# Shaping a minibinder against a tRNA-binding arm

The target was the tRNA-binding arm domain of a valyl-tRNA synthetase from the Terrabacteria group, and the binder was a helical protein of 94 residues.

Target sequence: MLFMDRAELERELDRLKEELEDIKLERYFMLEKTSIHVPGHLRNKYDKEIGKIENRIEKVETELSLLL

Starting binder: SPRIAAIRAKLKAALKKLQAAKKTGPSREELEELRAELEILEEEILEAAKEVAERAEEEEEEEEEEERAELIKIAEQYAKNMRMFRKIVRAARQ

Structure prediction before any mutation:
Amino acid sequence: MLFMDRAELERELDRLKEELEDIKLERYFMLEKTSIHVPGHLRNKYDKEIGKIENRIEKVETELSLLL
Amino acid sequence: SPRIAAIRAKLKAALKKLQAAKKTGPSREELEELRAELEILEEEILEAAKEVAERAEEEEEEEEEEERAELIKIAEQYAKNMRMFRKIVRAARQ
Repeated sequence: MLFMDRAELERELDRLKEELEDIKLERYFMLEKTSIHVPGHLRNKYDKEIGKIENRIEKVETELSLLL
Repeated sequence: SPRIAAIRAKLKAALKKLQAAKKTGPSREELEELRAELEILEEEILEAAKEVAERAEEEEEEEEEEERAELIKIAEQYAKNMRMFRKIVRAARQ
């Protein structure tokens, strides 16, 4: 775990939320809007990355709650 | 396919414009021009995707599978271009 103060955690949280918004938009475009049948590994790639970002957000939110 | 090659060329040109805009901090007018260009590209990609999907319902061939793979790559590049555009817009609002 890297050493981070409250301001650093809040900036990281903002960055993660922006990244999550971006990857979700990309997933929607690729998997649903185009209607092209895409390989399963591409769906797995998006789902895995979204899961990783969501887990990091949860951890950062927990750390922020502990600092209060 | 000539349609895919044309779309790929436009994506490459748009990427160059996005990279330049990222370095210079684009004006509002430049951002709106980029947005419009990307929207036209999206429409072209979606139209090509619809035609490929409709042909797949009729008959499957090796050539169609190759075209679908190329469209997937084009769509991925478009998604990356859109992420770069969104980052530029966010930076301009701060």

The site on the target ran from an acidic helical patch (E18, E21, D22, E26), across a largely nonpolar face (L25, F29, M30, T34) bordered by K33, to a loop spanning S35 to P39. The binder met it with its second and third helices. All structures were modelled, and each change in binding reflects a prediction for that variant, not a measurement.

## The acidic patch and the loop

The first variant, R86Q, replaced an arginine on binder helix 3 that formed salt bridges with target D22 and E26 and lay against L25. It left a weaker predicted binder, and the starting design was retained. No reliable binding arrangement emerged. Glutamine can form hydrogen bonds, but it lacks the positive charge that probably suited this patch.

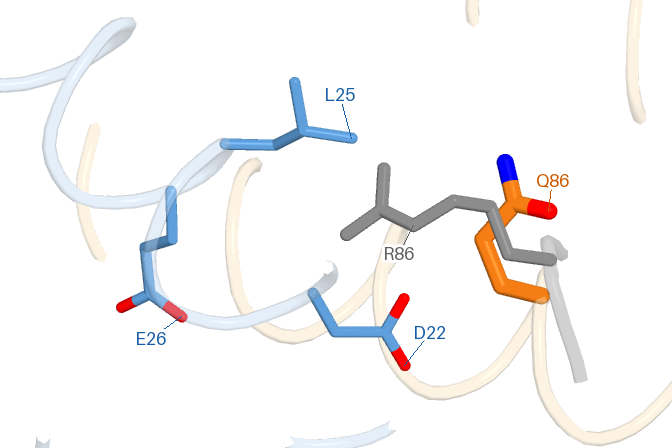
R86Q near target D22, L25 and E26, with the old side chain in gray, the new one in orange and target residues in blue. In every panel, a dashed line is a polar contact in that particular model; only those that persist from model to model count as bonds in the text.

A53R lengthened a helix 2 residue that had only grazed target S35. The replacement was predicted to enhance affinity and was carried forward. R53 hydrogen-bonded to the backbone of T34 and packed against S35 and I36, while binder R68 gained a hydrogen bond to the backbone of target H37. Binder A49, R68 and I72 lost their packing on I36, but reaching the exposed backbone apparently outweighed that loss.

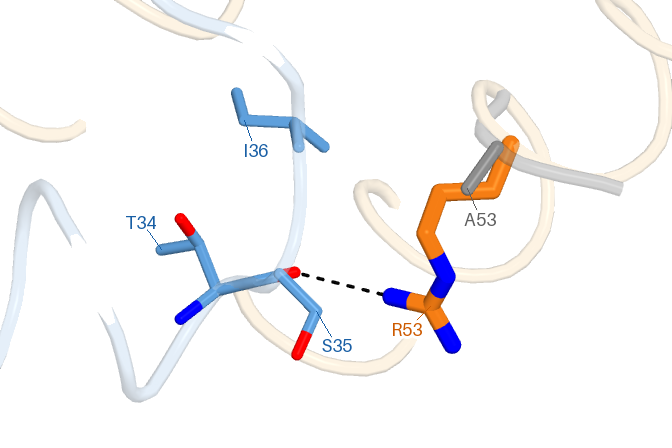
A53R beside target T34, S35 and I36.

## The F29 face and the acidic patch

A75I enlarged a helix 3 alanine that touched only target M30. The binder was now expected to bind more readily, and this variant, carrying A53R/A75I, became the best design so far. I75 contacted F29, M30 and T34. Binder I45 and L46 also settled against F29, and I72 against M30. Fuller nonpolar packing likely explained the gain, despite the loss of the R68 hydrogen bond and the R86 salt bridge to target E26.

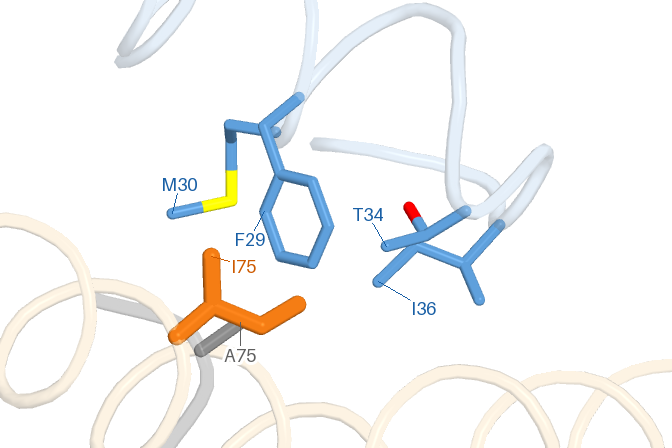
A75I with target F29, M30, T34 and I36.

On helix 2, L46V shortened a leucine that rested on target F29, K33 and T34. This weakened predicted binding, so leucine stayed. Valine kept F29 and K33 but no longer reached T34, suggesting that it filled the space less well.

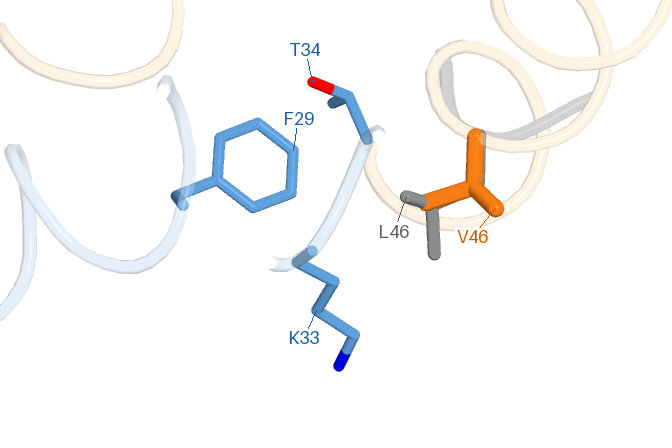
L46V facing target F29, K33 and T34.

R86G removed the side chain that, in the best design so far, paired with target D22 and lay along L25. It was predicted to reduce affinity sharply and was dropped. Glycine made no lasting contact, and binder R90 traded its salt bridge with target E21 for one with E18. Losing both charge and packing was the likely cause, and glycine also tends to destabilize helices.

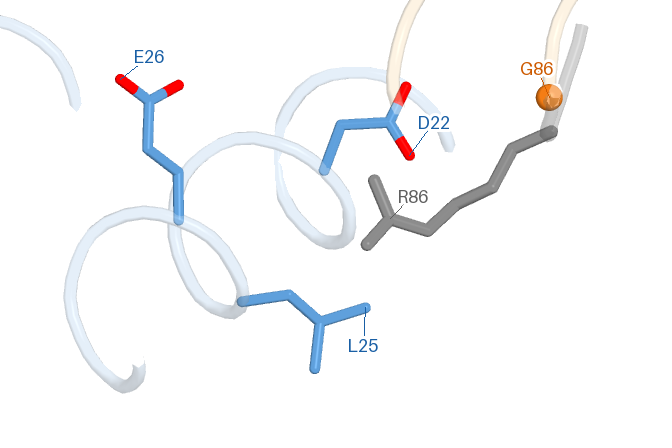
R86G near target D22, L25 and E26.

L46F put an aromatic ring in place of the leucine touching target F29, K33 and T34. The modelled binder engaged the target less readily, and the replacement was not kept. Phenylalanine merely brushed K33. Although larger and still hydrophobic, the rigid ring apparently could not occupy the space that leucine had.

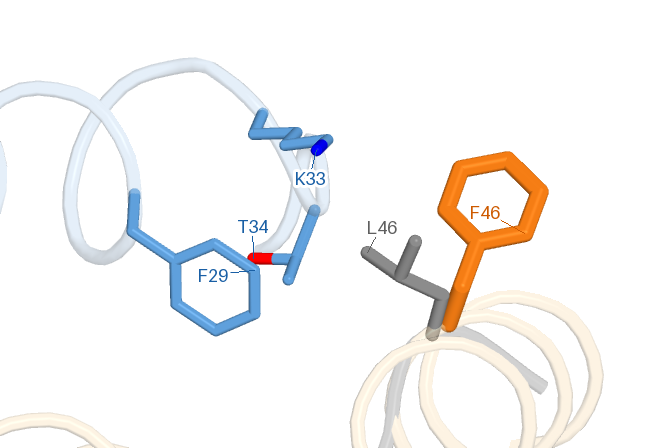
L46F with target F29, K33 and T34.

I75V trimmed a carbon from the binder residue lying on target F29, M30 and T34. It left an about equally good predicted binder, and I75 was retained. Valine lost T34 but held F29 and M30, and binder R68 recovered its hydrogen bond to H37. The T34 contact therefore seemed dispensable at this position.

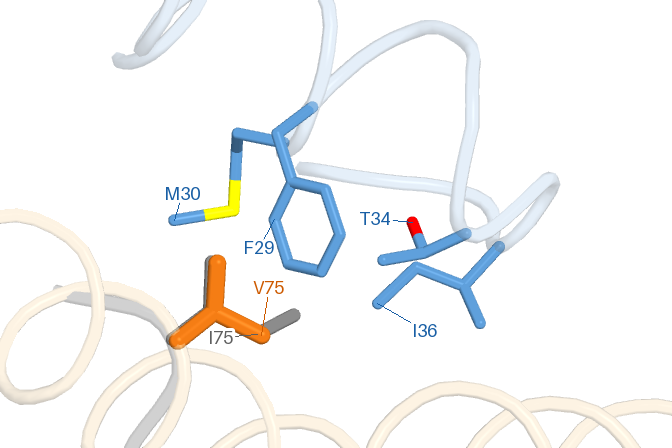
I75V among target F29, M30, T34 and I36.

E42A removed a helix 2 glutamate that packed on target F29 and formed a salt bridge with K33. The replacement was computed to be roughly neutral for affinity and was not adopted. Alanine still touched F29, and binder I72 picked up target V38. The bridge probably contributed little, as is common for ion pairs exposed to water.

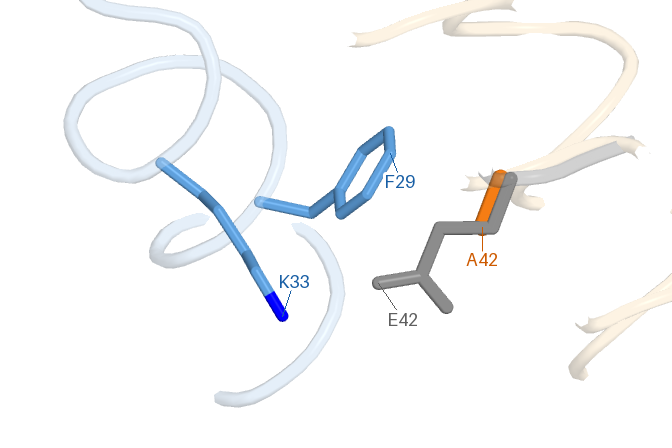
E42A beside target F29 and K33.

L46N exchanged the leucine on target F29, K33 and T34 for a polar residue of similar size. The binder was expected to bind far less readily, and the variant was set aside. Asparagine only skimmed those residues, its amide presumably ill suited to a nonpolar surface. Every replacement at position 46 restored the salt bridge from binder R86 to target E26, yet none matched leucine in the predictions.

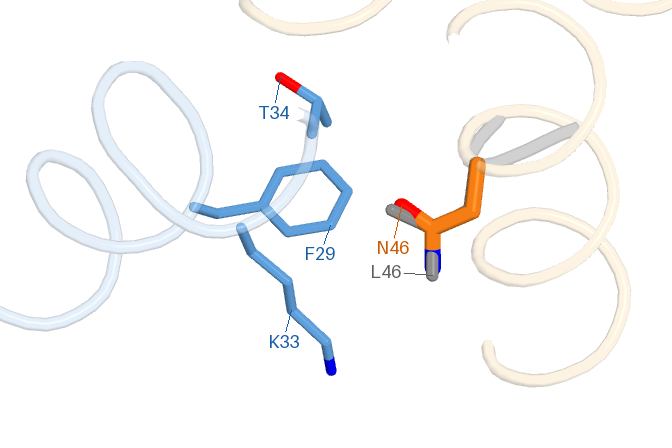
L46N facing target F29, K33 and T34.

R86E reversed the charge of the binder residue contacting target D22 and L25. It left a much weaker predicted binder and was discarded. The complex could not be modelled with confidence, so no new contacts could be assigned. Repulsion from D22 and E26 was plausible, and together with the glutamine and glycine variants, the result pointed to a need for positive charge here.

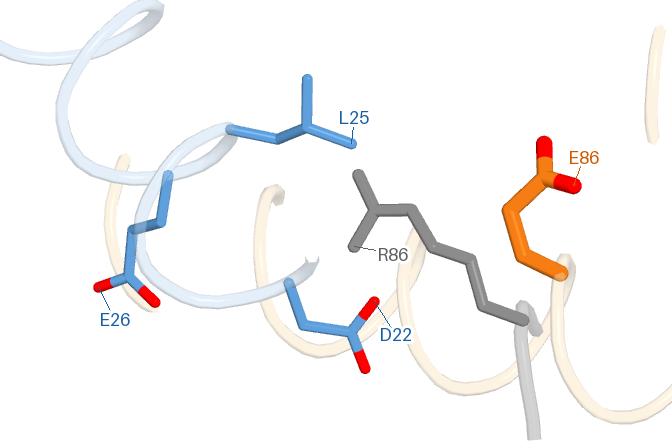
R86E near target D22, L25 and E26.

## Around T34 and M30

A49L enlarged a helix 2 alanine that sat against target T34. It was predicted to be strongly affinity-reducing, so alanine remained. Leucine touched both T34 and I36, but binder I45 lost target F29, R53 lost S35, and R68 lost H37. The added bulk probably wedged the surfaces apart, costing more than the new contact supplied.

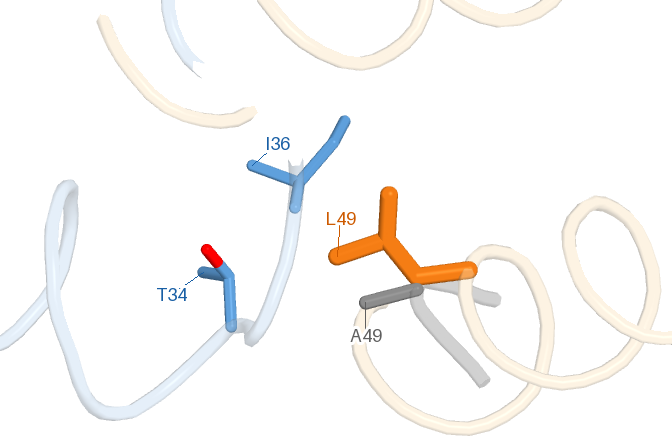
A49L beside target T34 and I36.

I75M placed a longer, flexible side chain where isoleucine met target F29, M30 and T34. The binder was expected to bind much as before, and isoleucine was kept. Methionine preserved those contacts and added I36, while binder I45 and L46 withdrew from F29 and I72 from M30. Isoleucine, valine and methionine all reached F29, which alanine had not, and this may explain why they served alike.

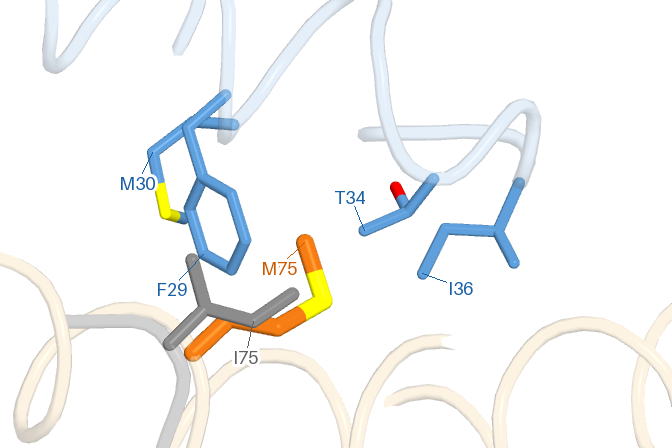
I75M among target F29, M30, T34 and I36.

I72A cut back a helix 3 residue that packed on target M30. This left a far weaker predicted binder and was not carried forward. Alanine made only glancing contact with M30, I36 and L42. Farther along the helix, R86 lost target L25 and R90 lost its bridge to E21. New salt bridges from binder E76 to target K45 and from R86 to E26 apparently could not make up for the missing hydrophobic bulk.

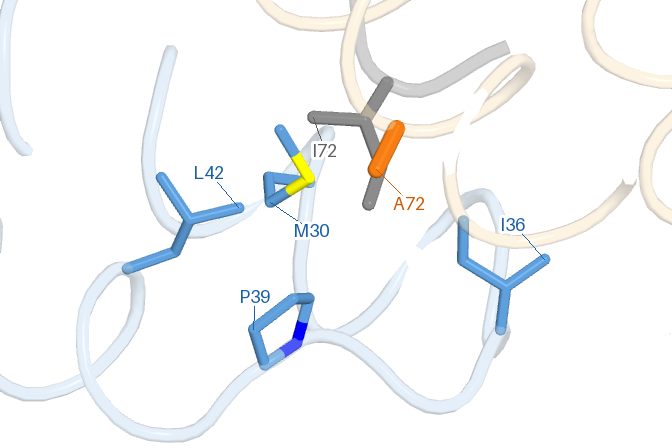
I72A with target M30, I36, P39 and L42.

## The two ends of the site

R90K altered a helix 3 arginine that lay against target E18 and formed salt bridges with E21 and D22. It was predicted to lower affinity, and arginine stayed. Lysine paired only with E18, and binder E76 came close to the like-charged target E26. Charge alone seemed insufficient, perhaps because arginine's broad guanidinium group can span neighboring carboxylates more easily than lysine's amine.

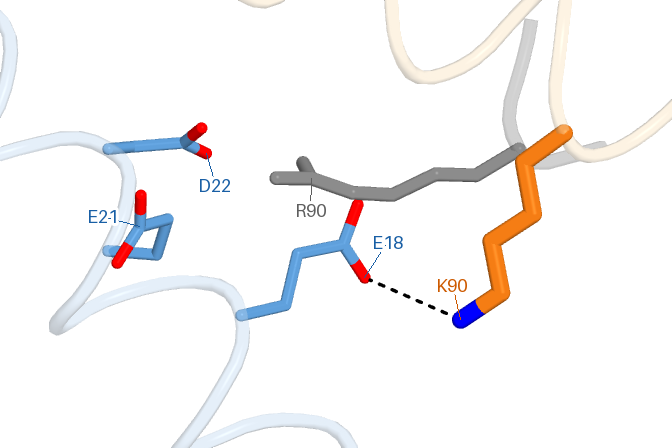
R90K facing target E18, E21 and D22.

R83N replaced the helix 3 arginine that packed on target D22 and formed a salt bridge with E26. The modelled binder bound much less readily, and the replacement was dropped. Asparagine still touched D22 but lost E26. With R86 also out of reach in this design, that glutamate was probably left without a charged partner.

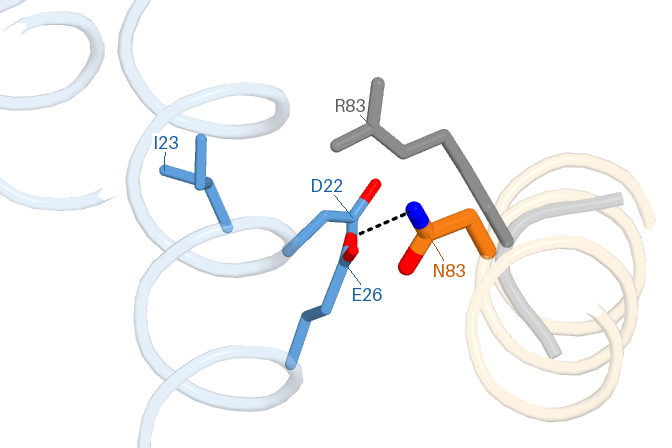
R83N near target D22, I23 and E26.

R68H changed a helix 3 residue that rested against H37 in the target loop. It left a stronger predicted binder and was kept. H68 hydrogen-bonded to the backbone of H37, binder I72 packed on target P39, and R86 regained its bridge to E26. The compact ring may have seated the loop better. The hydrogen bond alone did not explain the gain, since R68 had also made it in variants that showed no improvement.

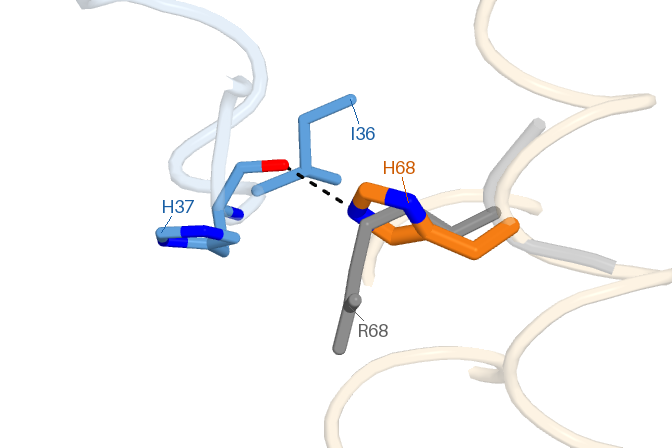
R68H beside target I36 and H37.

## The resulting interface

The best design overall carried A53R/A75I/R68H. Its predicted binding was far better than that of the starting design, and its interface was modelled with confidence.

Final binder: SPRIAAIRAKLKAALKKLQAAKKTGPSREELEELRAELEILEEEILEAAKEVRERAEEEEEEEEEEEHAELIKIIEQYAKNMRMFRKIVRAARQ

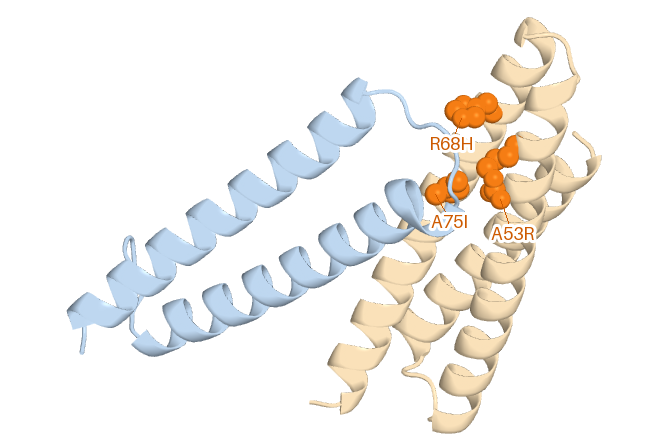
The final complex, with the target in pale blue, the binder in pale orange and the side chains that differ from the start as orange spheres.

## What the target wants from a binder

At the target's acidic patch, the predictions favored arginine at binder positions 83, 86 and 90, facing E18, E21, D22 and E26. Neutral replacements at 83 and 86 were costly, as was an acid at 86, and even lysine fell short at 90.

Across target F29, M30 and T34, they favored fitted hydrophobic packing: leucine at binder position 46, isoleucine at 72, and isoleucine, valine or methionine at 75. Position 49 did best left small. The changes to avoid were bulk at 49, truncation at 72, and a shorter, aromatic or polar residue at 46. The salt bridge from binder E42 to target K33 appeared optional.

At the loop and its approach, the predictions favored side chains able to hydrogen-bond to the target backbone, with arginine at binder position 53 reaching T34 and histidine at 68 reaching H37.